Target, a putative conserved small protein from Congregibacter: MADSPEREQRRADFLAQTARIPFAELQRYFAAGRLVLVSDDLDLIEVAVQLSEDNAPQFEAWLQDGLLGGVSDELATRWLVDEGMLWAVVADPWVLVQLRDAGAGAAAPDV

Starting nanobody (VHH): QVQLQESGGGLVQPGGSLRLSCAASGSTISNSIVGWYRQAPGKQREPVAISYTERLINYAEPVKGRFTISRDNAQNKVYLQMNSLKPEDTAVYYCWLWLFYPSSQSWGQGTQVTVSS

The predicted pose of the binder on its target:
């Protein structure tokens, strides 16, 4: 299904700002309650696009299904210890984050 | 320990208007999900208006076009403007706040709205 040119541009804009960031650099957003953890079952950029389009029913459904949620103290502590890396994109007022198995978090050095 | 205090309820005739106010303390609402629920006698509590952001708002079908939720982040308040009120809107209205961190929900004590001739 083809997207409008405006939607394609918004998707490209979000993709361009998406970065893999150490959780330590996101800690202030965690403390402020701005971090939203996105399930690996969802496309991070699509979530950002739907928020930018004010799709409240979709956002509500994702929250109710547990596909979006807050970051617990336990998980945040683990990410600080493990030097976890998160994919992050801003969808104001939220910072959407996603932990991906491939390339997510700090890896042990190779032997 | 978020505390929520509602005000603005009362008795109003059908077709009238009321504005509910909710003052929040113990946390800022700017990074919170906020909303209004209501409970009519003999019924379950139901969502009325939920503000996920200032713009990302979901209204229950019976109130769409009549009710408007808004925020005043500087005053840390949430409002519900209720227009074209109907007897079916009679309920106790509760302010509600959800934080992602620390993950929690908070409820006000409720304010009675009665729509009657």
């Amino acid at each position: 299904m083809a997207d409008s040119p405006e939607r394609e541009q918004r998707r490209a804009d979000f993709l361009a700002q998406t970065a893999r960031i150490p959780f330590a650099e996101l800690q202030r957003y965690f403390a402020a309650g701005r971090l939203v953890l996105v399930s690996d079952d969802l496309d991070l950029i699509e979530v950002a696009v739907q928020l930018s389009e004010d799709n409240a029913p979709q956002f509500e459904a994702w929250l109710q299904d547990g596909l979006l949620g807050g970051v617990s103290d336990e998980l945040a502590t683990r990410w600080l210890v493990d030097e976890g890396m998160l994919w992050a994109v801003v969808a104001d007022p939220w910072v959407l984050v996603q932990l991906r198995d491939a390339g997510a978090g700090a890896a042990a050095p190779d032997v | 320990q978020v505390q929520l205090q509602e005000s603005g309820g009362g008795l109003v005739q059908p077709g009238g208007s009321l504005r509910l106010s909710c003052a929040a303390s113990g946390s800022t609402i700017s990074n919170s999900i906020v909303g209004w629920y209501r409970q009519a006698p003999g019924k379950q509590r139901e969502p009325v208006a939920i503000s996920y952001t200032e713009r990302l708002i979901n209204y229950a079908e019976p109130v769409k076009g009549r009710f408007t939720i808004s925020r005043d982040n500087a005053q840390n308040k949430v409002y519900l403007q209720m227009n074209s009120l109907k007897p079916e809107d009679t309920a106790v209205y509760y302010c509600w706040l959800w934080l992602f961190y620390p993950s929690s929900q908070s409820w006000g004590q409720g304010t009675q709205v009665t729509v009657s001739s």

The site on the target combined helical residues (including F30, A31, A32, L51, A56, F59, E60, L63 and D73), strand residues L35, V36 and W94, and nearby loops. It offered hydrophobic surface alongside the acidic D54, E60 and D73, and the nanobody met it with all three CDRs. Numbering runs sequentially along each chain, without an antibody scheme. All structures and binding outcomes here were computed, and none came from an assay. Each candidate was built on the working design, meaning the best so far, and compared with it.

The first candidate was Y52K, in CDR2. The tyrosine had packed against the target's F59, E60 and L63 and hydrogen-bonded to E60. The modeled complex suggested that Y52K loosened binding. No reliable pose emerged, and the mutation was dropped. Lysine could in principle pair with E60, but it probably could not replace a flat ring against hydrophobic helix residues.

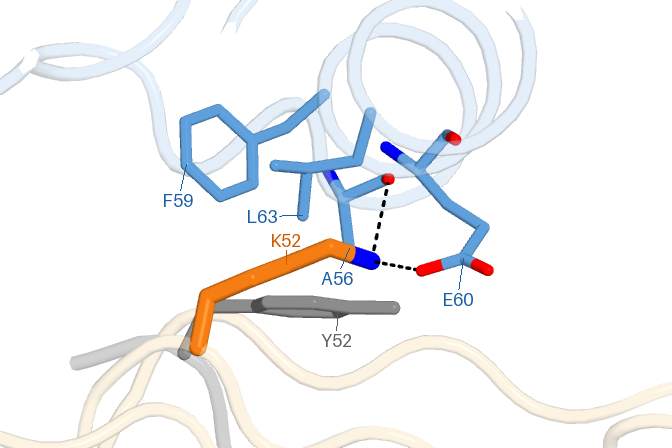
Y52K near target A56, F59, E60 and L63, with the old side chain gray, the new one orange and target residues blue. Dashes in these pictures mark polar contacts in a single prediction; the discussion ignores those that don't recur across predictions.

Next came R55N in CDR2 with W98R in CDR3. R55 had formed a salt bridge with the target's D54, and W98 had rested on its L63. It seemed from the prediction that the pair left affinity higher, and both entered the working design. The binder's N55 only grazed D54, and R98 only grazed L63. Neither original contact appeared essential, but thinner contacts did not explain the gain, and neither mutation could be credited alone.

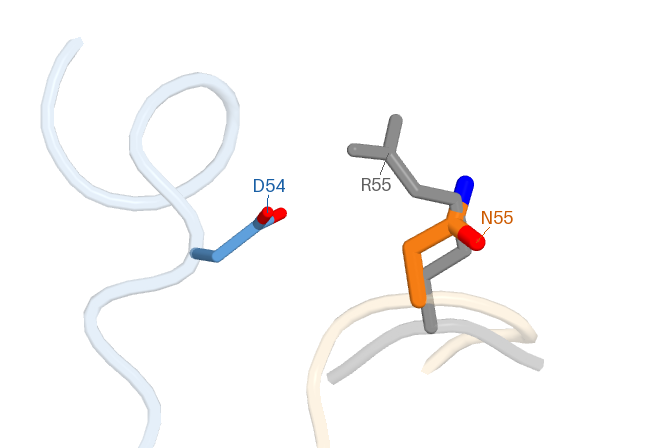
R55N beside target D54.

L56D changed a CDR2 leucine that had nestled among target L51, D54, N55, A56 and F59. Here was the deal with this variant: it was predicted to bind much worse. It could not be placed with confidence. Aspartate likely paid twice, by putting charge against a greasy patch and by approaching the target's negative D54.

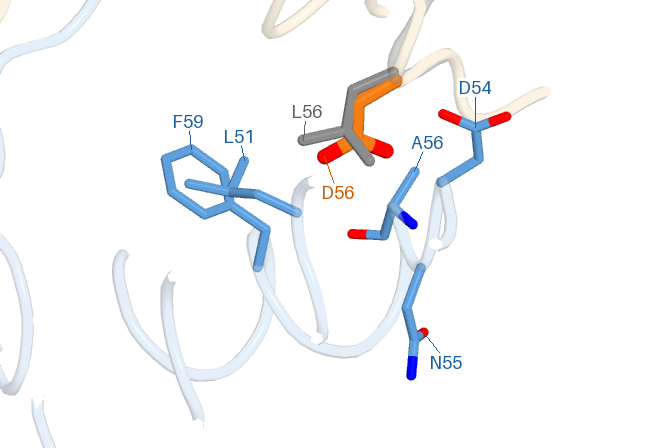
L56D overlaid on the earlier pose, with target L51, D54, N55, A56 and F59.

Another candidate combined T53F in CDR2 with F100N and Y101N in CDR3. T53 had touched target P93, while F100 had packed against V36, L63, G69, G70 and W94. Y101 had lain on target F30, A31 and D73, hydrogen-bonding to D73. Against the target, this form performed far worse than the working design in the modeling, with no dependable pose. Trading both CDR3 rings for small amides plausibly removed much of the packing, though added bulk at 53 may also have hurt.

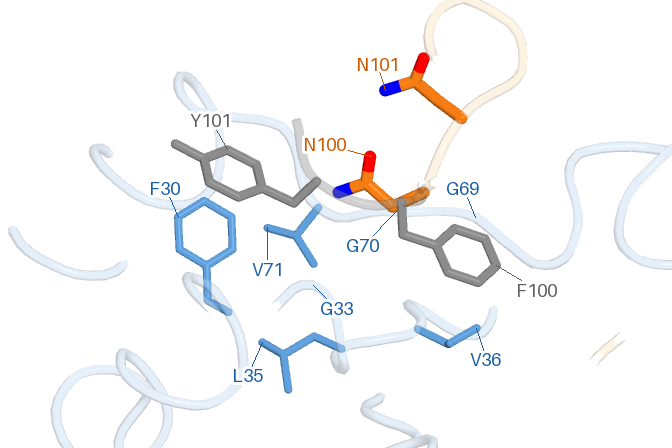
F100N and Y101N overlaid on the earlier pose, with target F30, G33, L35, V36 and G69 to V71.

Y52W and T53N changed neighbors in CDR2. Besides its helix packing and bond to E60, Y52 in the working design had a backbone hydrogen bond to target W94, while T53 sat on P93. When the two were introduced, predicted binding was greatly weakened, and the complex was left unresolved. Tryptophan may have been too wide and lacked the hydroxyl for E60, but its effect could not be separated from the asparagine's.

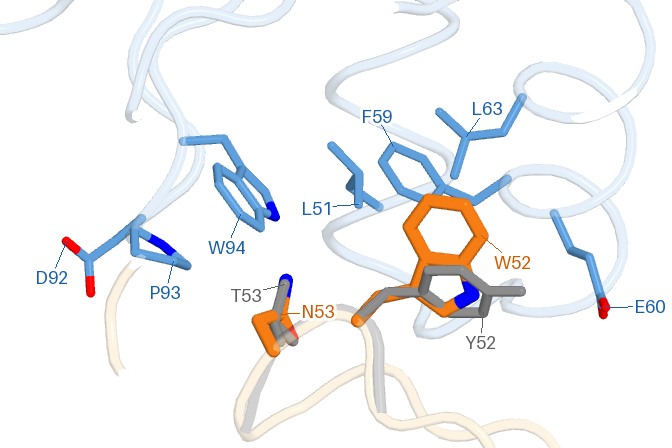
Y52W and T53N overlaid on the earlier pose, with target L51, F59, E60, L63, D92, P93 and W94.

L56Q, I57V and N58Y rewrote a stretch of CDR2. L56 had occupied the patch by target L51 and F59, I57 had brushed A56, and N58 had hydrogen-bonded to E60. The modeling suggested that the trio loosened binding severely, and it gave no trustworthy pose. A polar group at 56 was a reasonable suspect, as with aspartate, although a large ring at 58 could have interfered too.

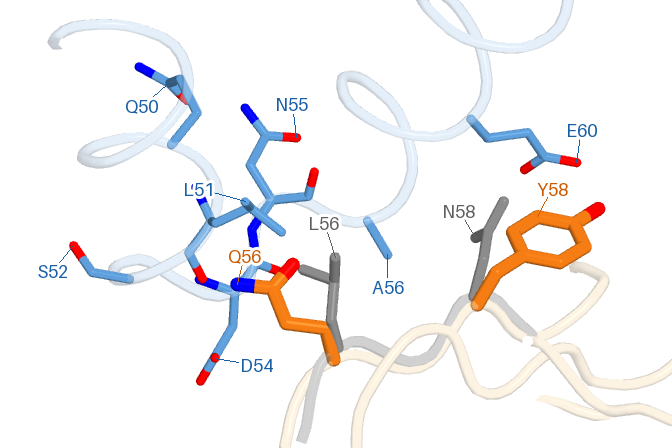
L56Q and N58Y overlaid on the earlier pose, with target Q50, L51, S52, D54, N55, A56 and E60.

Then N31L, in CDR1, was paired with F100N. N31 had hydrogen-bonded to the backbone of target A32 and packed on R34, and F100 had filled the space by V36, L63 and W94. It seemed that these left computed affinity far lower. The binder found no convincing position. Leucine has no side-chain hydrogen-bonding group, and asparagine covers hydrophobic surface poorly, so either change could have been responsible.

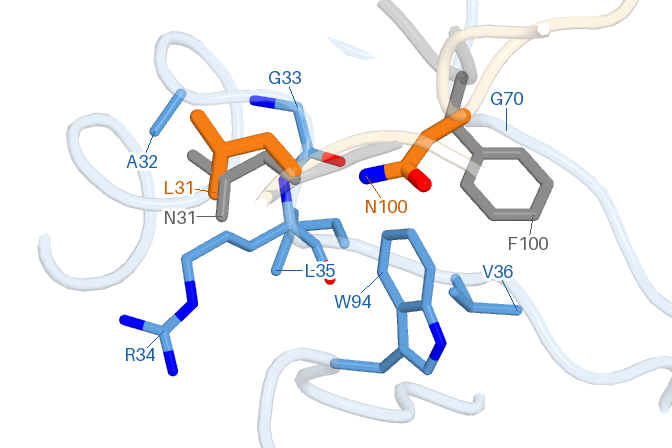
F100N and N31L overlaid on the earlier pose, with target A32 to V36, G70 and W94.

Y52H came with I57T and R98K. Y52 had lain along the target's F59, E60 and L63, whereas I57 and R98 had only skimmed A56 and L63, respectively. As for how this variant fared, it was predicted to bind much worse, and its pose was uncertain. Histidine is shorter and more polar than tyrosine, making it the likeliest culprit, though the other two were not cleared.

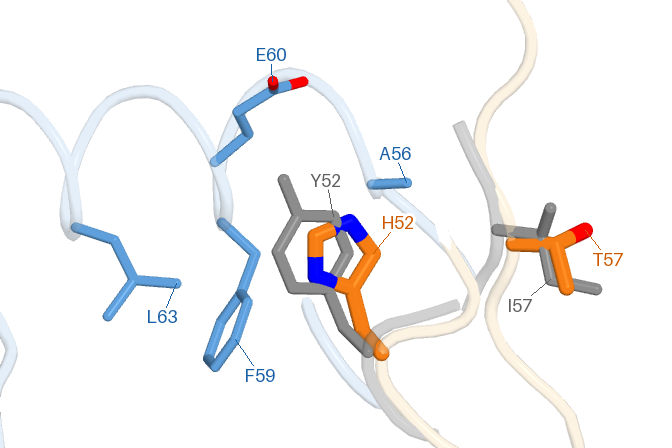
Y52H and I57T overlaid on the earlier pose, with target A56, F59, E60 and L63.

S30F, in CDR1, was tried with F100Y. The serine had scarcely reached target P93, and the phenylalanine had sat against V36, L63, G69, G70 and W94. This form was computed to perform far worse than the working design, and no firm pose resulted. Either the new bulk at 30 or the new hydroxyl at 100 might have been at fault.

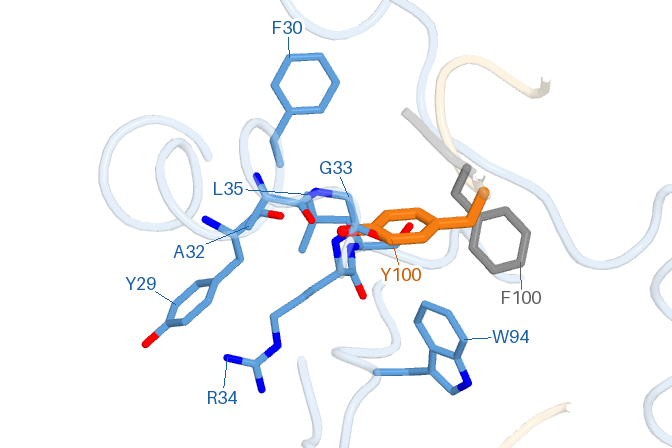
F100Y overlaid on the earlier pose, with target Y29, F30, A32 to L35 and W94.

F100Y was also tried alone, adding just a hydroxyl to the ring that packed by target V36, L63 and W94. When it was introduced, modeled binding was sharply weakened, again without a reliable pose. That change was therefore damaging even without S30F. The ring's tip probably pointed somewhere with no room or no partner for a hydroxyl.

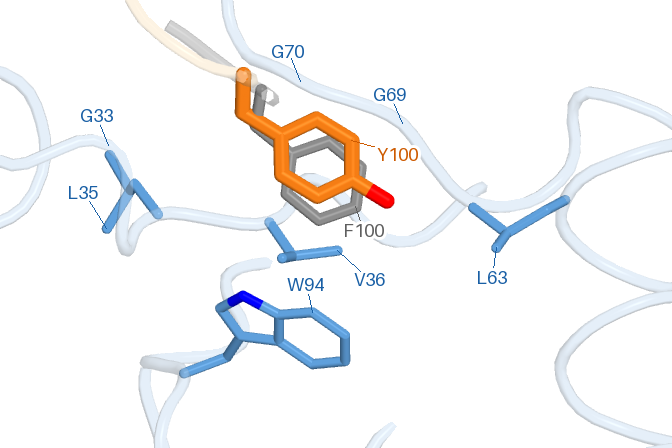
F100Y among target G33, L35, V36, L63, G69, G70 and W94.

L56M revisited the leucine lying against target L51, D54, N55, A56 and F59. The modeled complex suggested that it tightened binding by a large margin, and it joined R55N and W98R in the working design. Methionine touched the same residues, so the gain involved no new partner. Its longer, unbranched side chain presumably fitted the patch more closely while remaining nonpolar, unlike aspartate or glutamine.

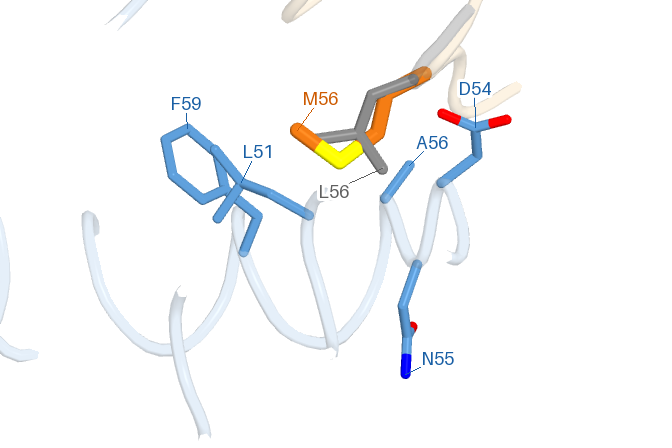
L56M among target L51, D54, N55, A56 and F59.

Y52S and Y101D replaced two tyrosines. Y52 had by now packed on target A56 as well as F59, E60 and L63, and Y101 on F30, A31 and D73, each bonding to its acidic neighbor. It appeared that the pair left predicted affinity much lower. No credible complex formed. Both rings were gone, and aspartate at 101 would have faced the like-charged D73, but the damage could not be apportioned.

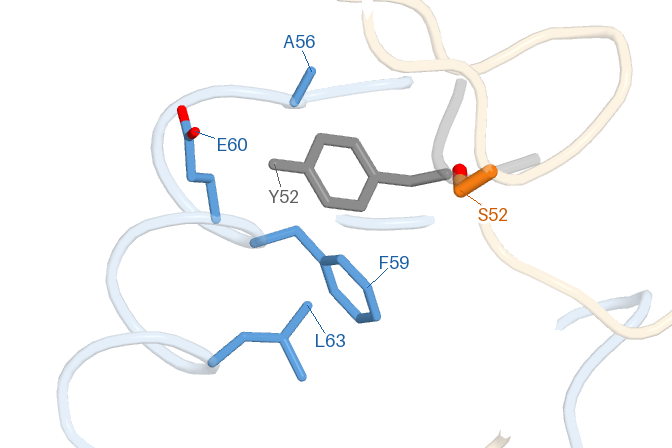
Y52S overlaid on the earlier pose, with target A56, F59, E60 and L63.

S32K, in CDR1, was combined with F100W. S32 had lightly touched target W94, and F100 had held its usual place by V36 and L63. The story with this variant was that it was predicted to bind about the same, so it was not kept. K32 made no lasting contact. W100 retained the phenylalanine's partners and added target G33 and F59. The binder's I33 and T53 also gained packing on W94, and N31 a backbone hydrogen bond to it. Position 100 apparently accepted a larger, mostly nonpolar ring, at least alongside K32, though the extra contacts brought no net benefit.

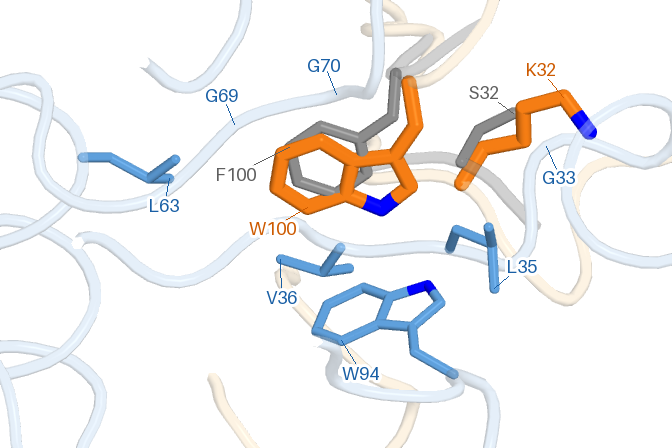
F100W and S32K, with target G33, L35, V36, L63, G69, G70 and W94.

F100K put lysine in place of the ring that met target V36, L63, G69, G70 and W94. Against the target, this form did far worse than the working design in the prediction and had no settled pose. Burying a charge there was probably costly, which fitted the trouble with polar tips in the asparagine and tyrosine variants.

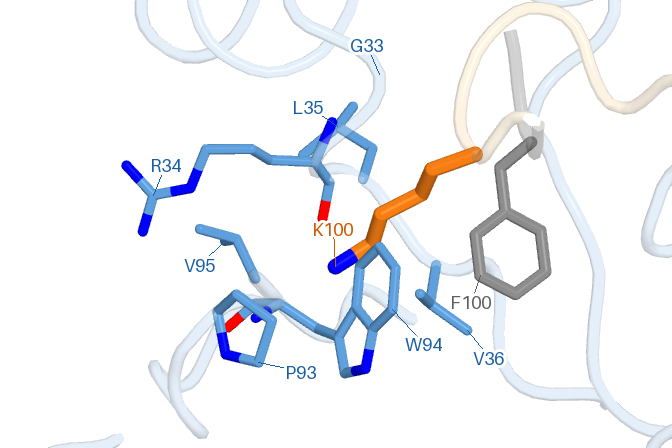
F100K overlaid on the earlier pose, with target G33 to V36 and P93 to V95.

S32A removed the hydroxyl from a CDR1 serine that had only just reached target W94. When it was introduced, computed binding was heavily weakened, and the pose became unreliable. So faint a contact did not explain this, especially since lysine had been tolerated there alongside F100W.

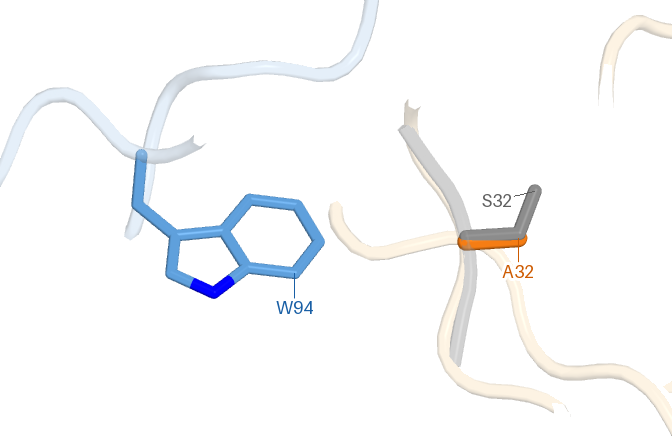
S32A overlaid on the earlier pose, beside target W94.

S30R, N55R and N58S were made together. The binder's S30 had grazed target P93, its N55 had grazed D54, and its N58 had hydrogen-bonded to E60. The model suggested that the combination tightened binding, and all three were carried forward. R30 still hardly touched P93. The restored R55 packed on D54 without its original salt bridge, and S58 merely brushed A56 and E60. Elsewhere, the binder's I33 and T53 gained packing on target W94, and N31 a backbone hydrogen bond to it. Closer seating around W94 may have helped, although similar contacts had brought no gain with S32K and F100W. No single mutation could claim the improvement.

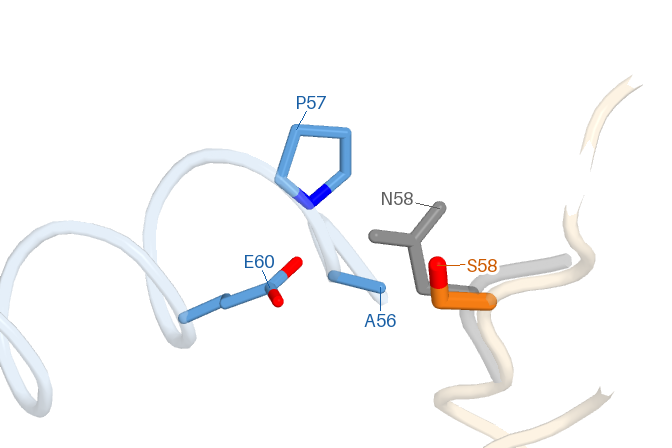
N58S near target A56, P57 and E60.

N31G came with two reversions, M56L and S58N. N31 had engaged target A32, R34 and W94, M56 had filled the patch by L51 and F59, and S58 had skimmed A56 and E60. It seemed that these left predicted affinity far lower, and they were dropped. G31 kept only the backbone bond to W94, L56 did not reach target L51, and the binder's I33 lost its packing on W94. N58 regained its bond to E60. R30 now packed on target P93 and formed a salt bridge with D92, but also approached the positive R34. Undoing L56M probably contributed, given its effect alone, and losing the side chain at 31 may have added to the cost.

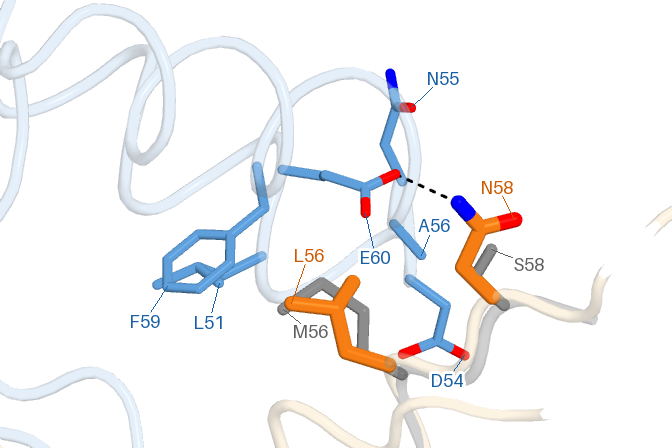
M56L and S58N, with target L51, D54, N55, A56, F59 and E60.

The best design overall carried S30R, L56M, N58S and W98R, with position 55 back at its original arginine. It had a confidently modeled interface and was predicted to bind far better than the start.

Final sequence: QVQLQESGGGLVQPGGSLRLSCAASGSTIRNSIVGWYRQAPGKQREPVAISYTERMISYAEPVKGRFTISRDNAQNKVYLQMNSLKPEDTAVYYCWLRLFYPSSQSWGQGTQVTVSS

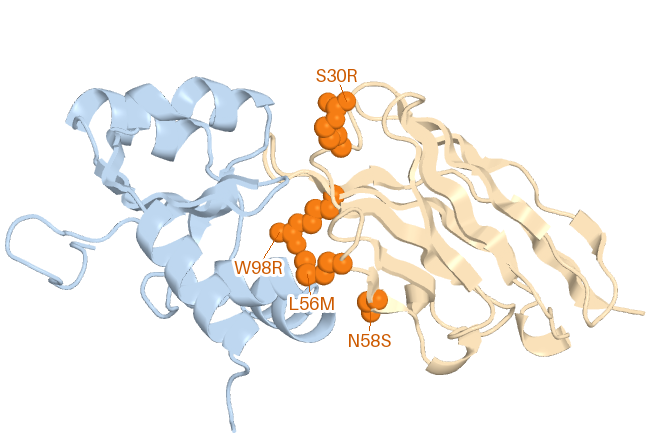
The final complex, with the target pale blue, the binder pale orange and side chains that differ from the start as orange spheres.

For this target, the predictions favored an interface carried by binder positions 52, 56, 100 and 101. Position 56 wanted a flexible, nonpolar side chain against target L51 and F59, and methionine there was the only gain traced to a single mutation. Position 52 favored tyrosine, packing along the helix and bonding to E60. Position 100 favored phenylalanine against V36, L63 and W94, with tryptophan apparently tolerated. Tyrosine at 101, covering F30 and bonding to D73, and asparagine at 31, bonding to the A32 backbone, looked worth keeping, though neither was changed alone. The binder's I33 and T53 added packing on W94.

The predictions argued against charged or polar side chains at 56, lysine or tyrosine at 100, lysine at 52 and, for unclear reasons, alanine at 32. Positions 30, 55, 58 and 98 had more latitude. The salt bridge from 55 and the hydrogen bond from 58 were both dispensable, so the modeling favored preserving close hydrophobic and aromatic packing over pairing with every acid on the target.